# Minibinder design against a Pesticin C-terminal domain-containing protein from Rhodospirillales

Target sequence: MIPQQCIDFIITEETGGQAYYTKFACHPVWPGGASGITIGVGYDLGQNTLADLKATWGDLLDAATIQQLGTAVGIVGSPANQAKLQALVAQLKGITIPFADVVQVFTTKSLPVYEAKTLAAFPGLDKLNGLCIGAMVSLVYNRGTVLTGPTRTEMQAIRDLIAQGKPEGVPAQFTSMKRLWPNAPGLQKRRDAESQMFQQGLNAMAAAPVA

Starting binder: MLRIAPNEYREFTFYPGIRVTVYADDDGRVAAVNVYLGDDDDDRDRFIGVLPYDPDSDLRSALEEFLRRI

Predicted structure:
């Protein structure tokens, strides 16, 4: 189970924080590519059913809003659907998803899925402190779980270090990843915060009495 | 001022690891500027947000401000 401070950190990084989210990010968007219309933190209407939309958001948003969002359900991104999705975004742009509802859905629905995905991608991570796990969940939210190729060498090293019982080497891998975004100070700060979070988890483990 | 044909999009890679797609509406005006964490090792770009973009402002300066905040 990851600590509340990690949950709060991920929400802030994924939304830009409440003020930014409310001003700029509280409406349905079309992310392009294979995505459908998306709300909140990565809730893709194209990849979900109407039943799931109602189960996830039905107690939080009013019935009229759910009906409007329902028009976008099941419509995935493709060259054939581009004009349709652009028209849907325009039709839905009056919808505001309150920050508190996004936090509730993220925490109760999205986070458990990503925690499980992260633990599966990094064998041995489940044995580390919750701050270590939280740092890795934050990274997976941002970068996914692909572990092959030249941009993924640090994530491969993290997997190998954790599997080998050498997690003390992981914080340096977060720092090394900053090489990928020399012009994105926000991403660099996120990697440094994740590095510090992982190190704090290691420090907590080192201080704990052996039972 | 950035111009693209109506209902078209253009992709830009101004900086390593960052991909930008600009979409135009029926009038050829910028309707959305999407920003992705894009690398060649993942077959899916990671959407990071819609750039708050004023058509009268410089796209590159707006992107730099966004990348400072994300």

All structures and binding outcomes here are computed predictions, not measurements.

## The binder's acidic loop and the contacts around it

With D to A at position 39 and D to P at position 41, the binder's predicted hold on the target loosens. In the parent sequence, D39 forms salt bridges with target R143 and R152, and both loop aspartates hydrogen-bond to target T151. Neither replacement keeps a steady contact, and binder D42 also loses target V146 and R152. Removing acids that face arginines probably costs more than binder I18 gains by reaching target W181.

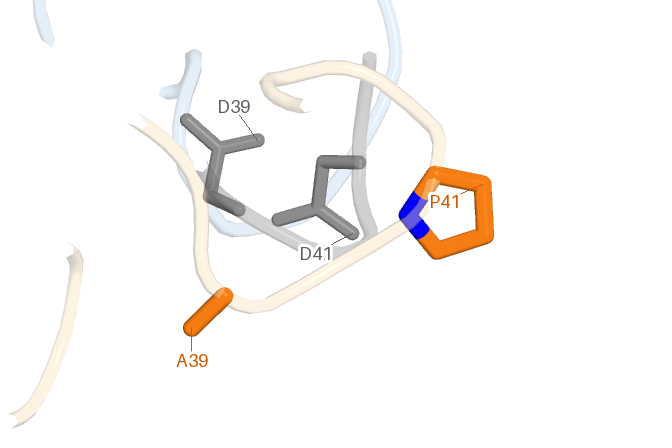
D39A and D41P, old binder overlaid on the new pose, with old side chains gray, new ones orange and no target residue (otherwise blue) near enough to draw. Only one of the repeated predictions is pictured each time, with dashes for its possible hydrogen bonds; the text counts only contacts that most of the models share.

Changing Y to A at position 36, L to Q at 67 and R to H at 68 greatly weakens predicted binding. Binder Y36, on strand 3, lies against target P31 and hydrogen-bonds to its backbone, which alanine's side chain cannot do. In the helix, L67 meets target A184 and G186, while R68 only grazes P185 and G186. The mutant has no reliable pose, so the damage cannot be localized.

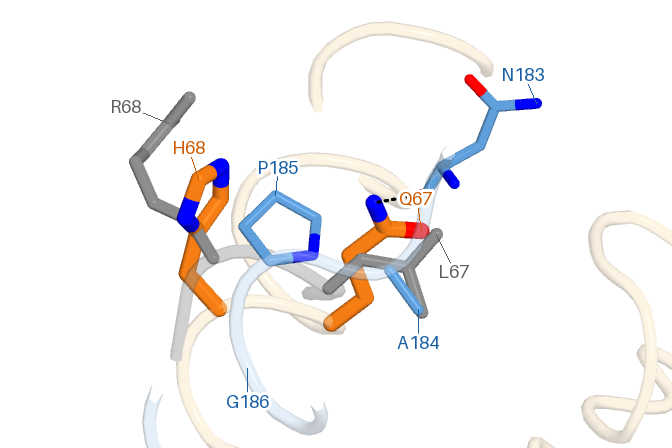
L67Q and R68H beside target N183 to G186.

The mutant with L to N at position 37 and P to Q at 52 is predicted to bind worse. Binder L37, on strand 3, rests against target N142, W181 and L187; asparagine only brushes R143, T151 and R152. Loop residue 52 nearly leaves target F24. The binder shifts, gaining contacts at target W30 to G32 but losing hydrogen bonds from its own N34 and Y36. A polar side chain seems ill suited to the leucine's largely hydrophobic site.

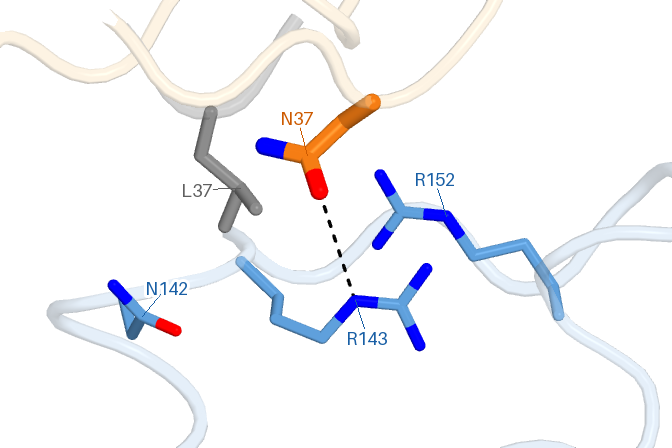
L37N with target N142, R143 and R152, old binder overlaid on the new pose.

## The binder's strands and helix

With Y to H at position 9, N to D at 34 and F to M at 66, the modelled hold loosens sharply, and no dependable pose emerges. In the parent sequence, strand residue Y9 touches target Q82, and helix residue F66 skims Y20. Binder N34, on strand 3, hydrogen-bonds to the backbone of target W30 and P31. Aspartate lacks its amide donor, a plausible but unisolated cause.

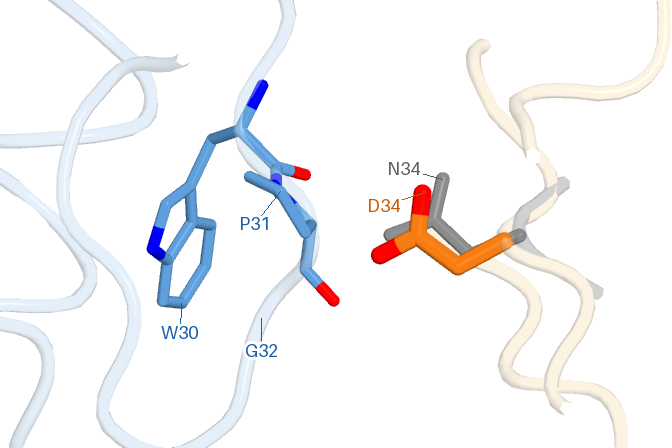
N34D near target W30, P31 and G32, overlaid on the parent's pose.

Changing L to E at position 37, D to E at 41 and L to F at 67 greatly weakens predicted binding. This puts a charge where the binder meets target W181 and L187, lengthens the acid at target T151 and adds bulk against target A184. Any of these could be costly, and there is no trustworthy pose to tell them apart.

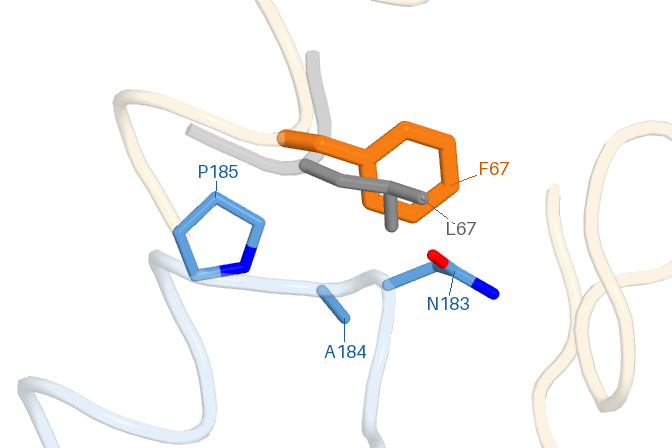
L67F beside target N183, A184 and P185.

The mutant with Y to L at position 15, L to I at 67 and R to N at 69 is expected to bind far worse. The original side chains lie against target N183, A184 and Y20, respectively. Isoleucine's branching suits a helix less well, and asparagine has less reach than arginine, but without a credible pose these remain guesses.

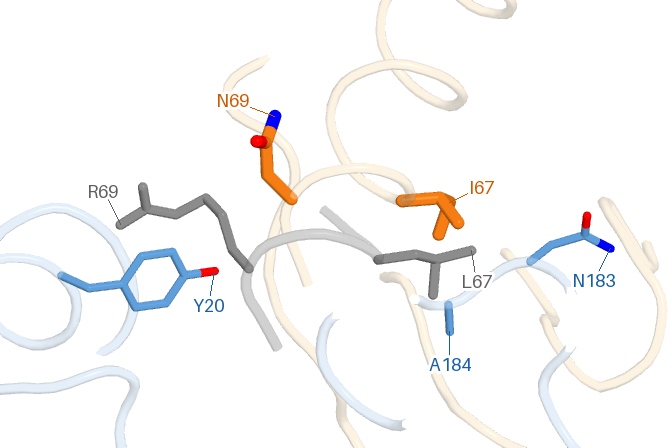
L67I and R69N with target Y20, N183 and A184.

With Y to S at position 15, I to L at 48 and I to V at 70, the predicted hold tightens. Binder S15, on strand 1, still meets target N183, so that contact needs no ring. L48 on strand 4 and terminal V70 touch the target only lightly. Binder I18 now reaches target A184 and R69 hydrogen-bonds to target Y20, though Y36 stops stacking on target P31. The gain may come from subtle reseating. This mutant becomes the parent sequence.

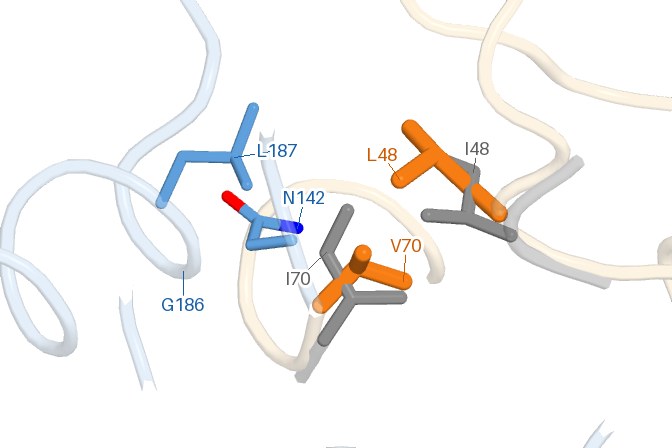
I70V and I48L near target N142, G186 and L187.

Changing Y to L at position 23, D to L at 42 and R to F at 46 greatly weakens modelled binding. On strand 2, residue 23 keeps target W30 but loses Q86, and binder R69 loses its hydrogen bond to target Y20. Loop residue L42 meets target V146 and R152, strand residue F46 meets R143 and G144, and binder Y9 gains contacts at W30, G32 and G33. The contacts alone do not explain so large a drop, though hydrophobic groups may be poor neighbors for the target's arginines.

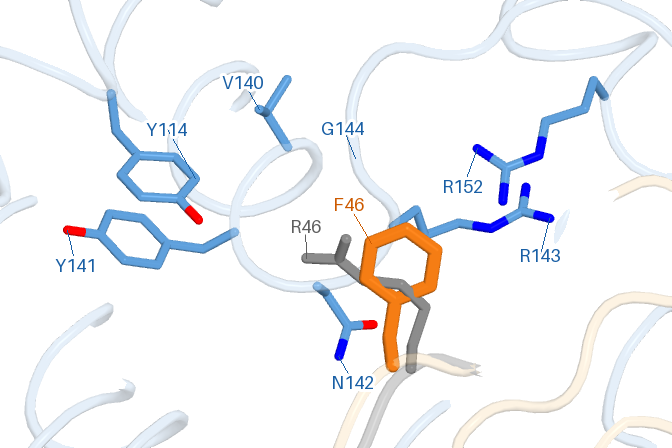
R46F among target Y114, V140 to G144 and R152.

## The target's loops around T151 and G186

The mutant with Y to S at position 9 and D to P at 42 is predicted to bind better. Both changes give up contact: S9 only grazes target Q82, and P42 leaves target V146. However, binder D40 takes over from D41 against target G149 and P150, and binder Y36 settles back onto target P31. Proline may favor a better-fitting loop shape, although its effect is not isolated. Both changes join the parent sequence.

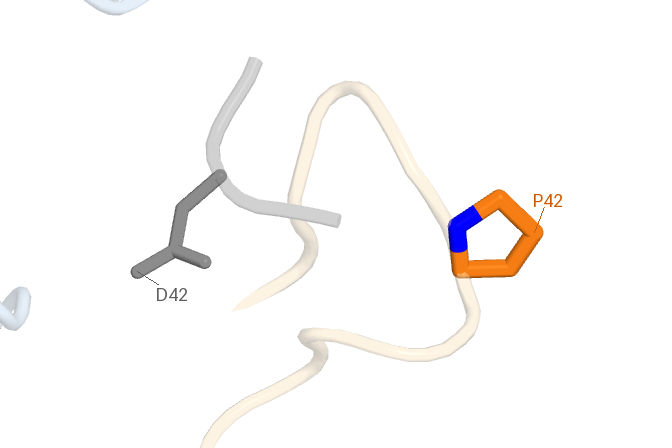
D42P, old binder overlaid on the new pose, with no target residue near enough to draw.

With S to L at position 15, I to A at 18 and R to F at 68, the computed hold loosens greatly. Binder L15 still meets target N183, and F68 keeps the backbone bond to G186 while adding P185. On strand 2, however, A18 loses target A184, probably for lack of reach. Binder N7 also loses its bond to target Q82, and the loop rearranges, with D39 replacing D40 as a hydrogen-bond partner of target T151.

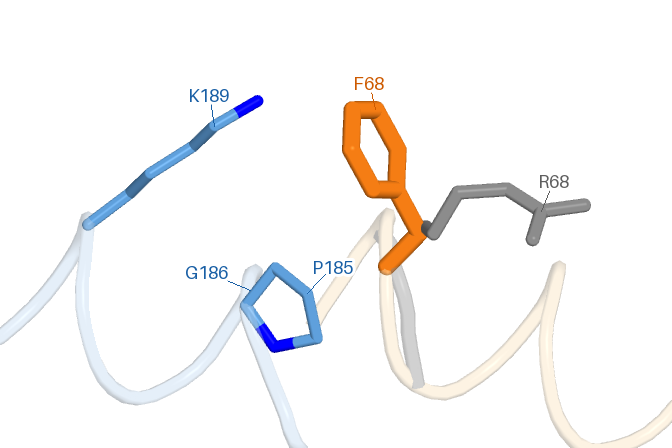
R68F beside target P185, G186 and K189.

Changing R to Q at position 46 and R to E at 68 leaves predicted binding about unchanged. Binder Q46 stays against target R143 but gives up the arginine's hydrogen bonds to the backbone of Y141 and N142. Binder E68 keeps its bond to target G186 and adds contact with P185. That bond joins backbone to backbone, which may explain why charge reversal is tolerated. The parent sequence stays.

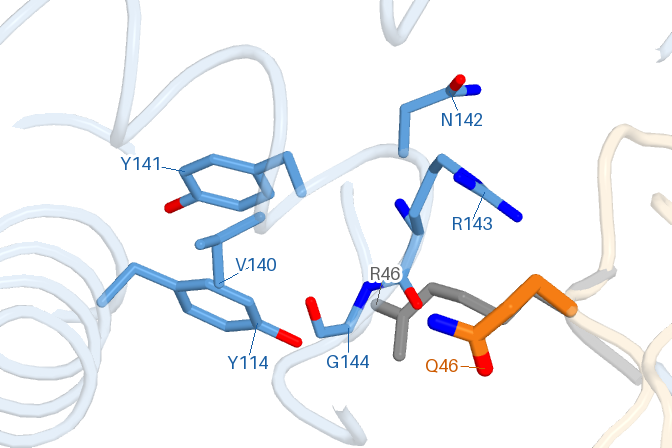
R46Q among target Y114 and V140 to G144.

## The target's surface around N142, R143 and W181

The mutant with L to I at position 37 and V to P at 50 is expected to bind about equally. Binder I37 retains target N142, W181 and L187, and P50 on strand 4 retains V29, although binder R46 loses its bond to N142. Similar hydrophobic bulk appears sufficient at both sites. Neither change is kept.

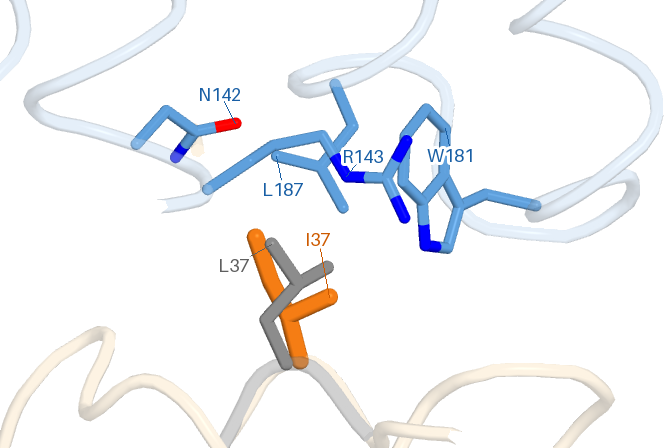
L37I with target N142, R143, W181 and L187.

With Y to F at position 23, D to E at 43 and R to Q at 46, the predicted hold is essentially unchanged. Binder F23 still lies against target W30, Q82 and Q86, suggesting that the hydroxyl is dispensable. Loop residue 43 has no lasting target contact in either form, and Q46 again keeps only target R143. The parent sequence is retained.

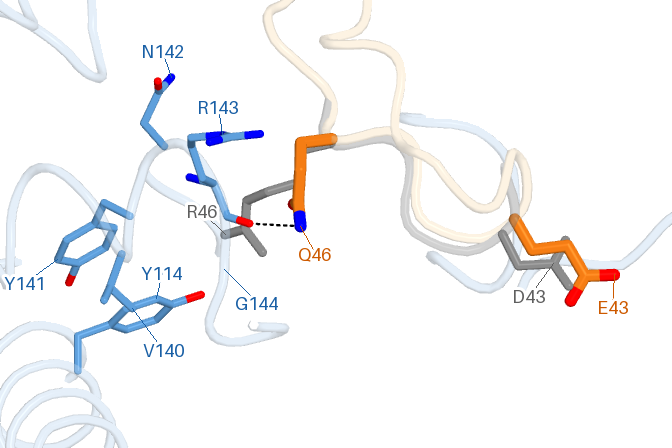
R46Q and D43E with target Y114 and V140 to G144.

Changing L to I at position 37, R to D at 44 and R to E at 60 leaves modelled binding much the same. Binder I37 keeps target W181 and L187 but loses N142, as does R46's hydrogen bond. In the loop, D44 removes a positive charge near target R152 but nearly lets go of V146, so the effects may cancel. Helix position 60 stays off the interface. None of these changes carries forward.

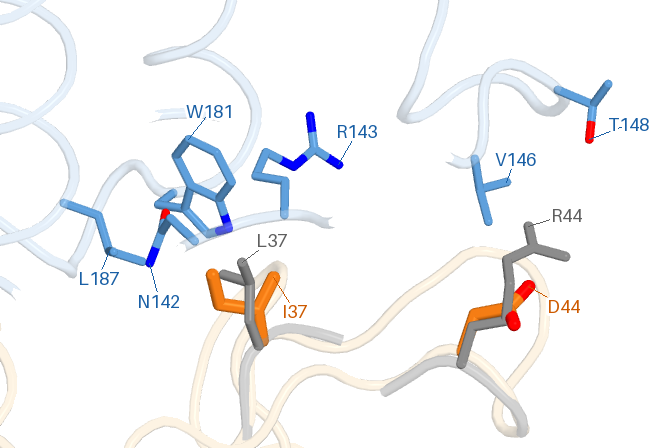
L37I and R44D with target N142, R143, V146, T148, W181 and L187.

## The target's Y20, P31 and R143 surfaces

The mutant with S to N at position 15, F to V at 66 and R to Y at 69 is predicted to bind far worse. In the parent sequence, S15 meets target N183, while the helix rests R69 on target Y20 and grazes it with F66. Valine could weaken the helix and tyrosine could crowd Y20, but no reliable pose is available to check.

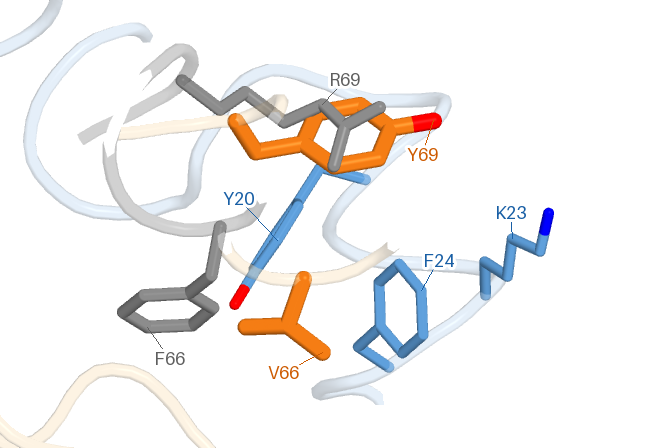
R69Y and F66V near target Y20, K23 and F24.

With D to H at position 40, R to Y at 46 and F to Y at 47, the predicted hold loosens drastically, leaving no convincing pose. Binder D40 lies along target G149 to T151 and hydrogen-bonds to T151, a fit that histidine may not reproduce. On strand 4, tyrosines replace both the arginine bonded to target Y141 and N142 and the phenylalanine covering V29 and P31. The individual costs are unknown.

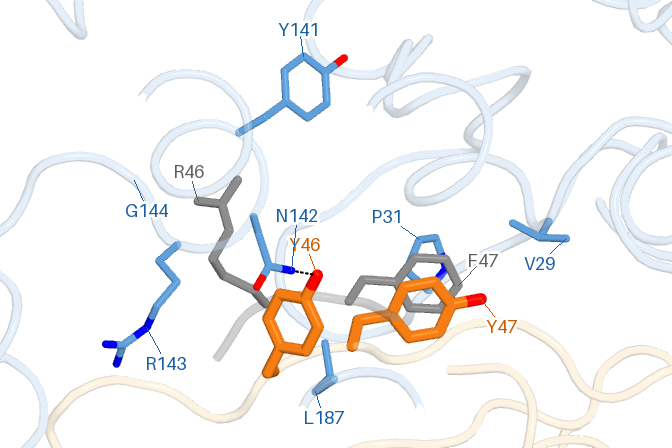
R46Y and F47Y with target V29, P31, Y141 to G144 and L187.

Changing R to N at position 46 and V to S at 70 weakens predicted binding. Binder N46 has no steady contact, perhaps because it is too short to reach target R143 as glutamine does. S70 loses the backbone bond that V70 makes to target L187 in the parent sequence. The binder's loop also slips from target V146, G149 and P150.

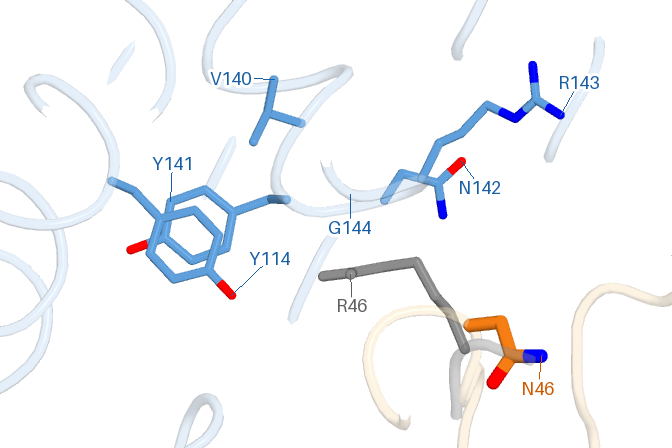
R46N among target Y114 and V140 to G144.

## What the predictions favor

The best design carries Y to S at positions 9 and 15, D to P at 42, I to L at 48 and I to V at 70. It is predicted to bind far better than the starting binder, with a confidently modelled interface.

Final sequence: MLRIAPNESREFTFSPGIRVTVYADDDGRVAAVNVYLGDDDPDRDRFLGVLPYDPDSDLRSALEEFLRRV

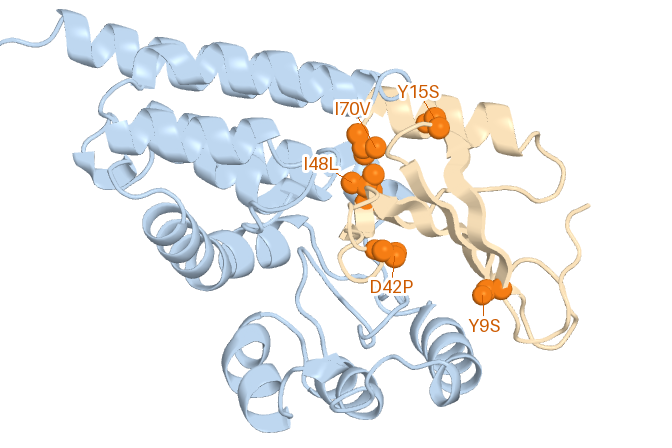
The final complex, target pale blue and binder pale orange, with side chains that differ from the start as orange spheres.

The predictions favor leucine or isoleucine at binder position 37 against target W181 and L187, and an aromatic ring at 23 against W30, Q82 and Q86. Binder N34 and Y36 supply hydrogen bonds to the target's backbone around P31, with F47 and a compact hydrophobic residue at 50 covering V29. In the loop, the favored arrangement pairs binder D39 with target R152 and D40 with T151, alongside P42.

Position 46 appears to need a long polar side chain, arginine or glutamine, against target R143. Binder I18 and L67 cover target A184, R69 meets Y20, and the end of the binder forms backbone bonds to G186 and L187. Serine suffices at 9 and 15.

The modelled results argue against polar or charged residues at 37, rings at 46, stripping the loop's acids, and replacing L67 or R69. Each caution rests on combined changes, so none establishes the cost of a single substitution.